Designing a minibinder against a Brevundimonas MmcQ/YjbR family DNA-binding protein

Target sequence: MTKDEVDALIMALPGAEHSTAYGQPCWRIAGKFLTRLRAEDDSLALDVGSIERRDMLVEVDPEVFHITDHYRPYAYALIRIERVDPDWLKAELASRWRKVALAKLRKAHPEMAEAG

Starting binder: GKLSNREIFEAIKSDPELYREALKRREEFLANPAEGKAKIYDFYLKVLKKKNPDAEPPSKADYEKALSFMRGLIFYLKSQ

All structures and binding changes here are a computer model's predictions, not measurements.

1. The starting design, the first incumbent, has no reliable placement on the target, so its F69 has no assignable contacts. Is the F69->K mutant predicted to lose or gain affinity? Result: Neither, and the incumbent stays. With lysine, the binder still lacks a definite position.

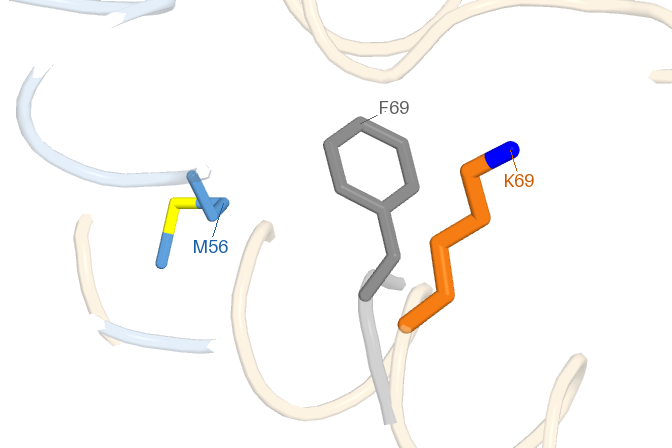
F69->K near target M56, with the old side chain gray, the new one orange and target residues blue. Each close-up shows one of several predicted models, with close polar atoms joined by dashes; the text counts only contacts that most of the models share.

2. With the incumbent's contacts still undefined, does K46->E + L67->V + F69->H + R71->V strengthen or weaken the modelled complex? Result: It strengthens the predicted complex and becomes the incumbent. A credible pose emerges, with binder H69, in helix 4, against target E52. The other new residues make no consistent contact, but no substitution can be credited alone.

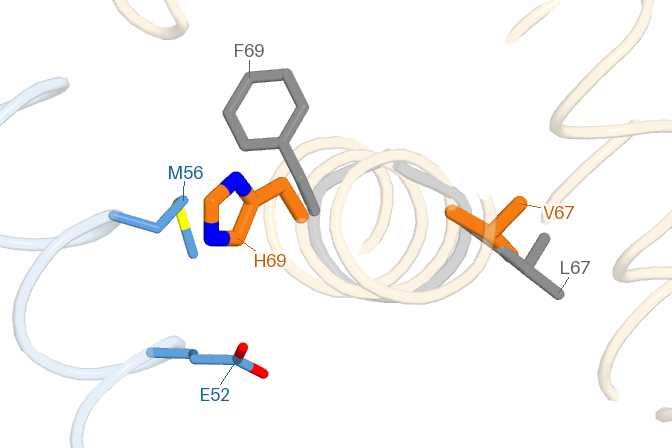
F69->H and L67->V, with target E52 and M56.

3. Binder N5, in helix 1, packs against target E59 and hydrogen-bonds to it, including through the backbone. Loop residue S4 grazes the same glutamate, and K65, in helix 4, grazes target E52. What does S4->R + N5->H + K65->I do to the interaction? Result: It loosens the predicted interaction and is dropped. The placement becomes uncertain, possibly because histidine cannot reproduce asparagine's hydrogen bonds.

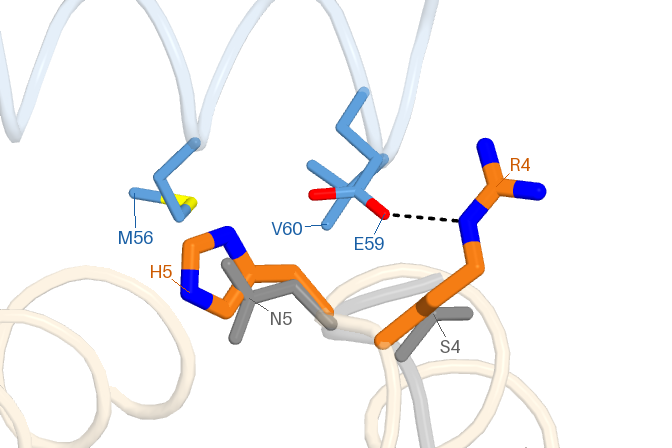
N5->H and S4->R, with target M56, E59 and V60.

4. Binder K78, in helix 4, has no lasting target contact. Is the K78->L mutant predicted to lose affinity? Result: No, it gains predicted affinity and is kept. L78 also stays off the target, but binder L73 now meets target V60, while binder S79 loses its packing against target W88. Leucine may stabilize or subtly reposition the helix.

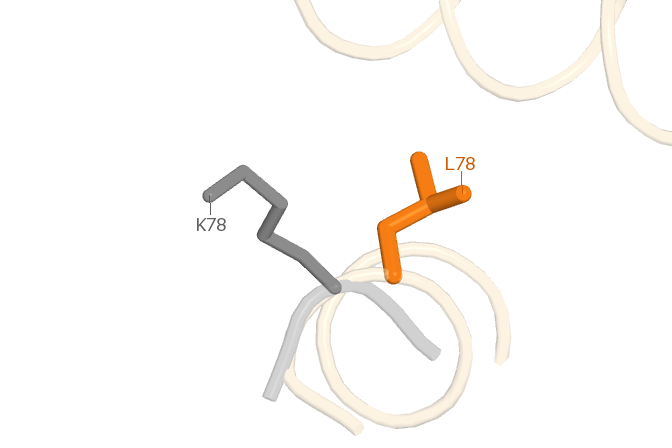
K78->L, with no target residue close enough to draw.

5. Binder R20, in helix 2, does not engage the target consistently. Does the R20->K mutant lose or gain computed affinity? Result: Neither, so R20 stays. Lysine finds no partner either, and keeping a positive charge away from the interface probably changes little.

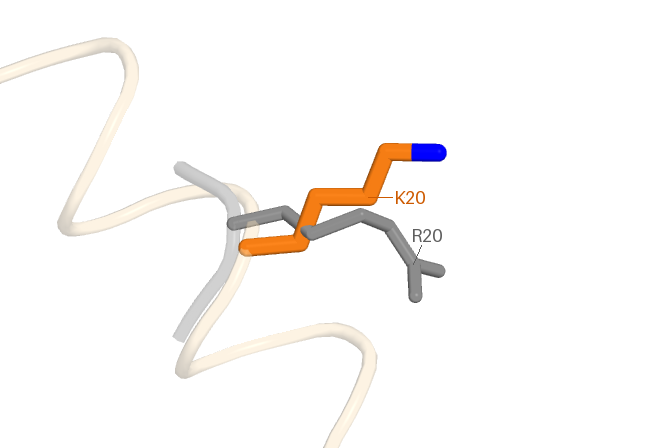
R20->K, with no target residue nearby.

6. Binder F29, also in helix 2, lacks a regular target partner. Does F29->Y strengthen or weaken the modelled complex? Result: It weakens the predicted complex and is set aside. Tyrosine gains no contact, so the interface offers no explanation.

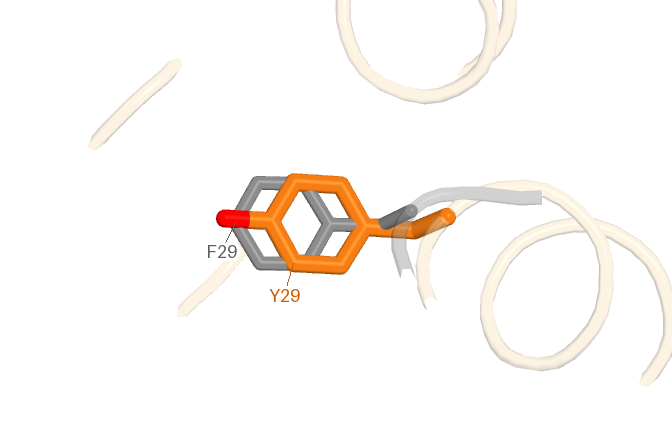
F29->Y, with no target residue in range.

7. Binder R6, in helix 1, rests on target E59 and V60. In helix 4, H69 meets target E52, while I74 has no stable contact. What does R6->E + H69->F + I74->V do to the interaction? Result: It greatly loosens the predicted interaction, and the incumbent stands. No dependable pose remains. Repulsion between the new glutamate and target E59 is plausible, though the other substitutions may contribute.

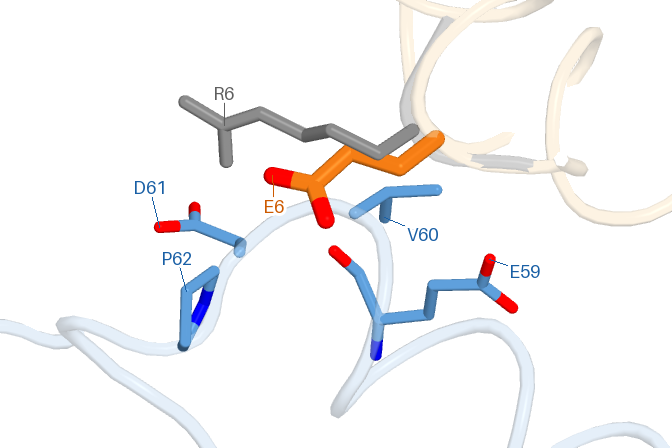
R6->E, overlaid on the earlier pose, with target E59, V60, D61 and P62.

8. Binder G72, in helix 4, brushes target M56, while E46, in helix 3, and L78 make no persistent contact. Is the E46->K + G72->A + L78->K mutant predicted to lose affinity? Result: Yes, computed affinity falls sharply, and it is discarded. It cannot be placed reliably. Alanine's methyl group may crowd target M56, but the mutant also undoes the helpful K78->L.

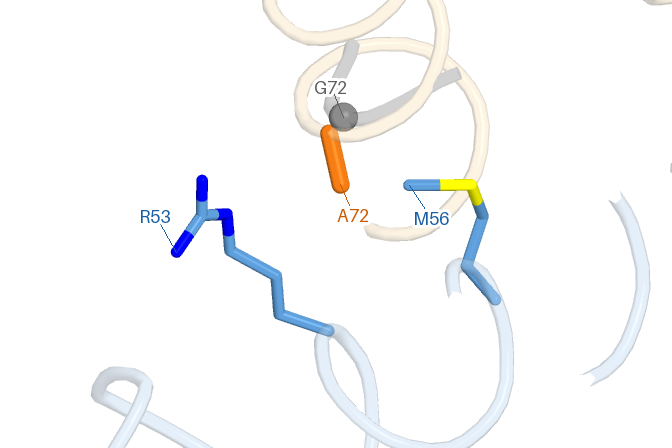
G72->A, with target R53 and M56.

9. Binder E21, in helix 2, has no consistent target partner. Does the E21->Q mutant lose or gain predicted affinity? Result: Neither, and the incumbent remains. Glutamine is equally unengaged, suggesting that this charge matters little.

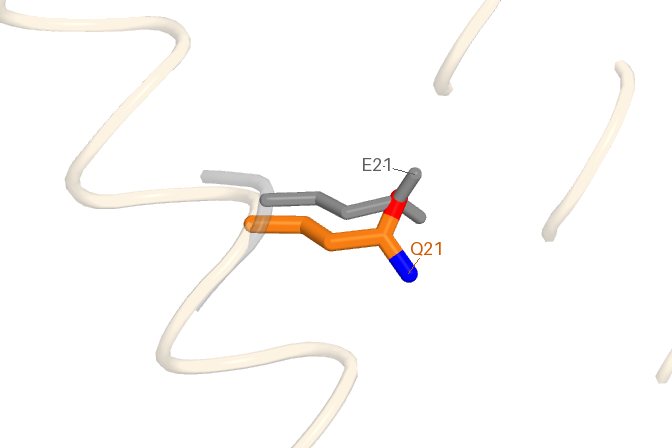
E21->Q, with no target residue close by.

10. Binder L73, in helix 4, lies against target M56 and V60, whereas F29, in helix 2, and Y41, in helix 3, lack lasting contacts. Does F29->Y + Y41->F + L73->V strengthen or weaken the modelled complex? Result: It strengthens the predicted complex, and all three substitutions carry forward. V73 keeps only target M56, which binder N5 and Y76 now also pack against, while binder H69 leaves target E52. The smaller valine may let its neighbors settle around the methionine. Since F29->Y alone was unfavorable, the gain probably depends on one or both of its companions.

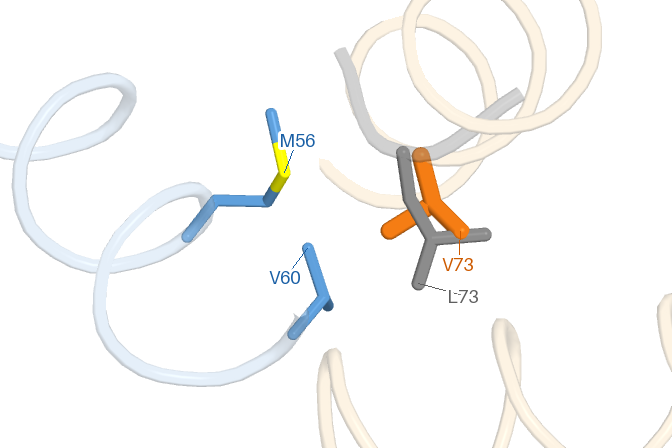
L73->V, with target M56 and V60.

11. Binder N5 packs against target M56 and hydrogen-bonds to target E59. What does N5->K do to the interaction? Result: It loosens the predicted interaction considerably and is rejected. The binder adopts a different pose, with K5 forming salt bridges to target D4 and D7. These apparently cannot compensate for the compact asparagine's fit at the previous site.

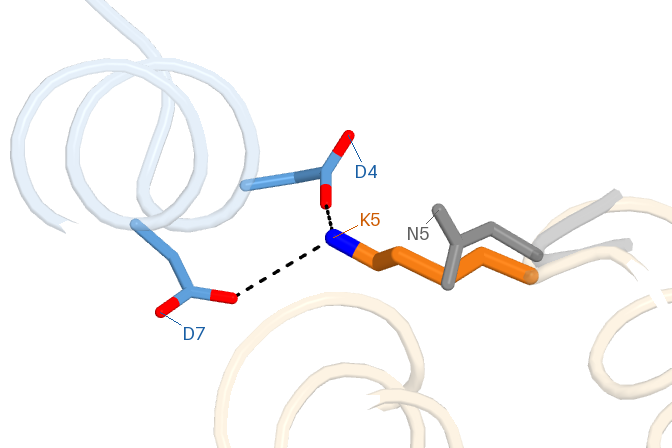
N5->K with target D4 and D7, the earlier binder overlaid on the mutant's pose.

12. Binder L30, in helix 2, makes no sustained target contact. Is the L30->F mutant predicted to lose affinity? Result: Yes, the computed loss is large, so L30 stays. The pose becomes uncertain. Contacts do not explain this, although the bulkier ring might disturb the binder's own packing.

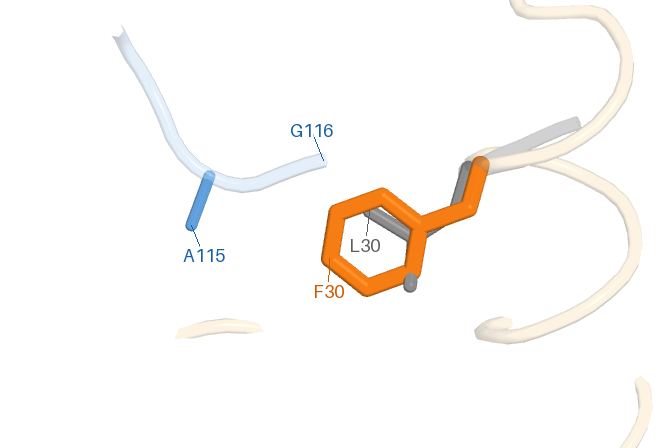
L30->F, overlaid on the earlier pose, with target A115 and G116.

13. In binder helix 1, R6 now only skims target E59, V60 and P62, while F9 sits against target V60. The binder's terminal Q80 grazes target D61, D85 and W88. Does the R6->H + F9->V + Q80->N mutant lose or gain computed affinity? Result: It loses much predicted affinity and is dropped. No clear placement survives. Valine may be too short to replace phenylalanine's hydrophobic contact, but its effect is not isolated.

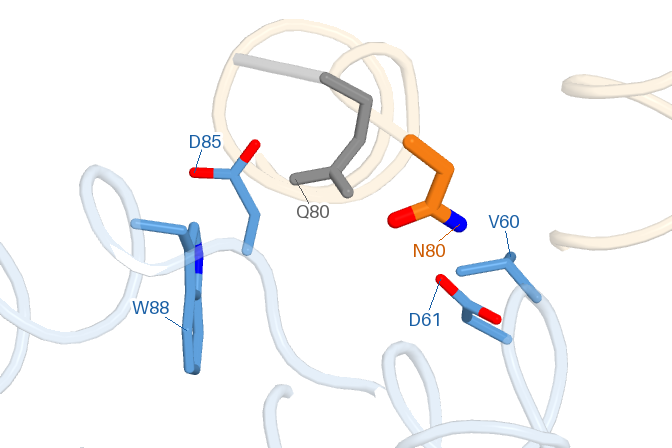
Q80->N, overlaid on the earlier pose, with target V60, D61, D85 and W88.

14. Binder F9 and V73 cover target V60 and M56, respectively, and Q80 lightly meets target D61, D85 and W88. Does F9->I + V73->S + Q80->A strengthen or weaken the modelled complex? Result: It greatly weakens the predicted complex, and the incumbent holds. The mutant has no trustworthy pose. Removing the aromatic ring and introducing polar serine may together leave this hydrophobic patch poorly covered.

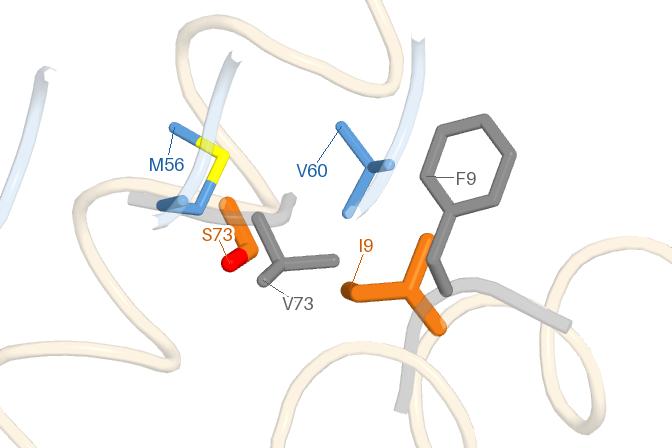
V73->S and F9->I, overlaid on the earlier pose, with target M56 and V60.

15. Binder V73 rests on target M56. What does V73->F do to the interaction? Result: It loosens the predicted interaction severely and is not kept. The binder loses its defined position. Leucine and valine both support a pose, so phenylalanine is probably too bulky here despite being hydrophobic.

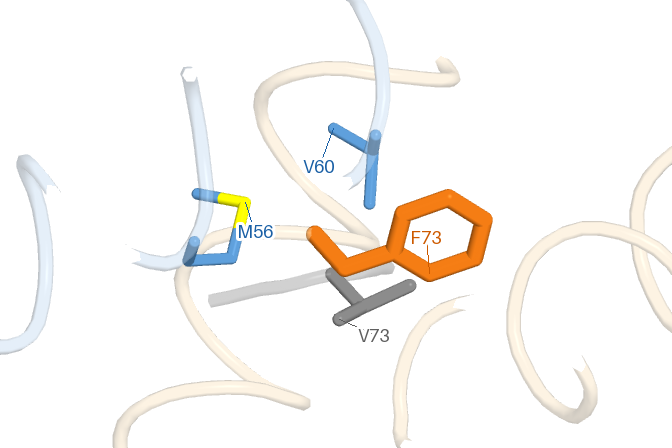
V73->F, with target M56 and V60.

16. Binder N5 contacts target M56 and E59, G72 just reaches target M56, and Q80 brushes target D61, D85 and W88. Is the N5->F + G72->L + Q80->R mutant predicted to lose affinity? Result: Yes, computed affinity drops steeply, and it is discarded. No convincing pose remains. Phenylalanine cannot supply asparagine's side-chain hydrogen bonding, and leucine may not fit where glycine did, though neither cause is tested separately.

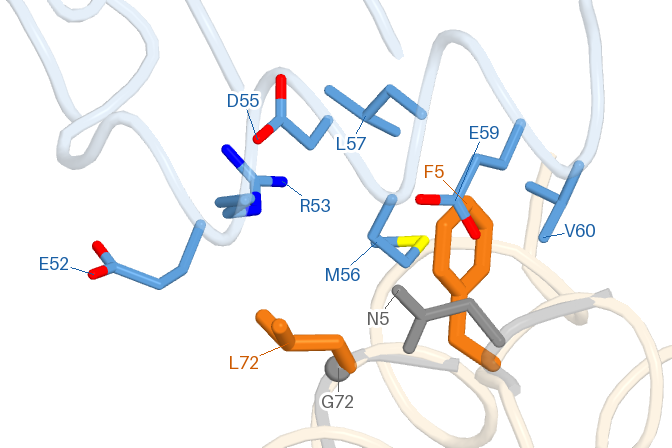
N5->F and G72->L, overlaid on the earlier pose, with target E52, R53, D55, M56, L57, E59 and V60.

17. Binder S79, at the end of helix 4, makes glancing contact with target W88. Does the S79->R mutant lose or gain computed affinity? Result: It suffers a large predicted loss, so S79 stays. The placement becomes unreliable, perhaps because a long, charged side chain fits poorly beside the tryptophan.

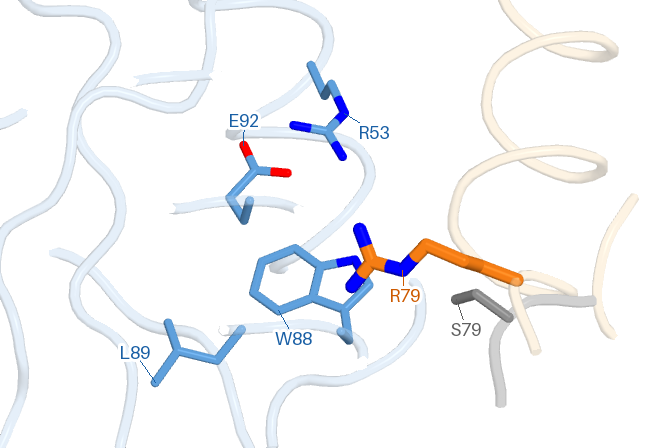
S79->R, overlaid on the earlier pose, with target R53, W88, L89 and E92.

18. Binder H69, in helix 4, no longer has a regular target partner. Does H69->Q strengthen or weaken the modelled complex? Result: It strengthens the predicted complex and becomes the incumbent. Glutamine makes no lasting contact either, so contacts do not account for the gain. It may simply suit the helix better.

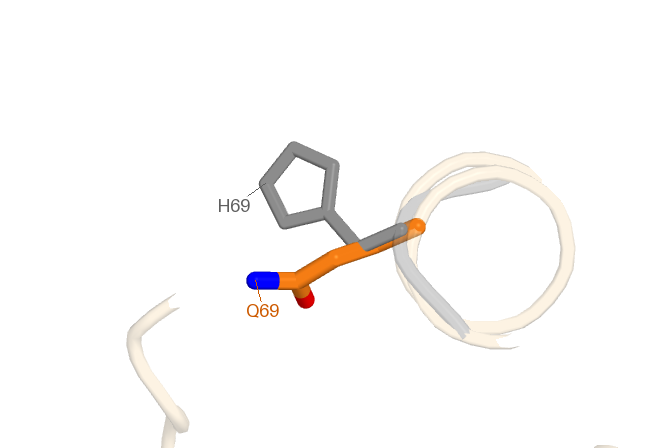
H69->Q, with no target residue near enough to show.

The best design is mutant 18, predicted to bind far better than the starting design. It carries F29->Y + Y41->F + K46->E + L67->V + F69->Q + R71->V + L73->V + K78->L.

Final binder: GKLSNREIFEAIKSDPELYREALKRREEYLANPAEGKAKIFDFYLEVLKKKNPDAEPPSKADYEKAVSQMVGVIFYLLSQ

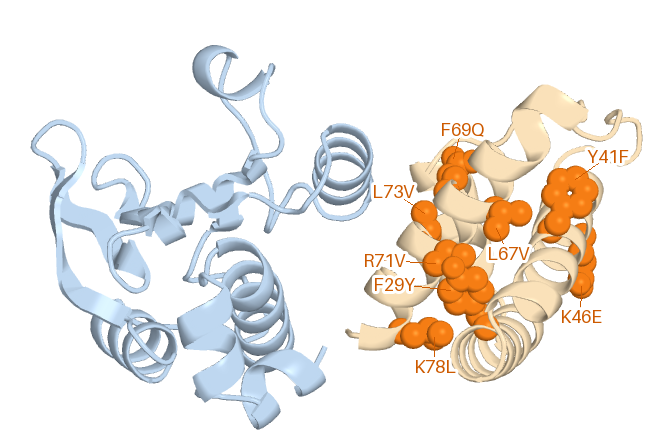
The whole final complex, with the target pale blue, the binder pale orange and side chains that differ from the start as orange spheres.

The predictions favor a binder that covers the target's helical patch around M56 and V60, using positions 5, 9, 73 and 76. In the confidently modelled final interface, binder Y76 lies against target M56, L57, V60, D61, F65 and W88 and hydrogen-bonds to target D61. Its ring and hydroxyl appear well suited to that mixed surface, although no mutant replaces it. Around it, the predictions favor a compact, polar asparagine at 5 against target M56 and E59, and a modest hydrophobic side chain at 73 against target M56. They also favor an aromatic ring at 9 against target V60, though F9 is only ever replaced alongside other residues.

Away from direct contact, the predictions prefer leucine to lysine at binder position 78 and glutamine to histidine at 69. They disfavor lysine at 5, phenylalanine at 30 or 73, and arginine at 79. With less certainty, because the evidence comes from combined substitutions, they also argue against a negative charge at 6, a polar side chain at 73 and anything larger than glycine at 72.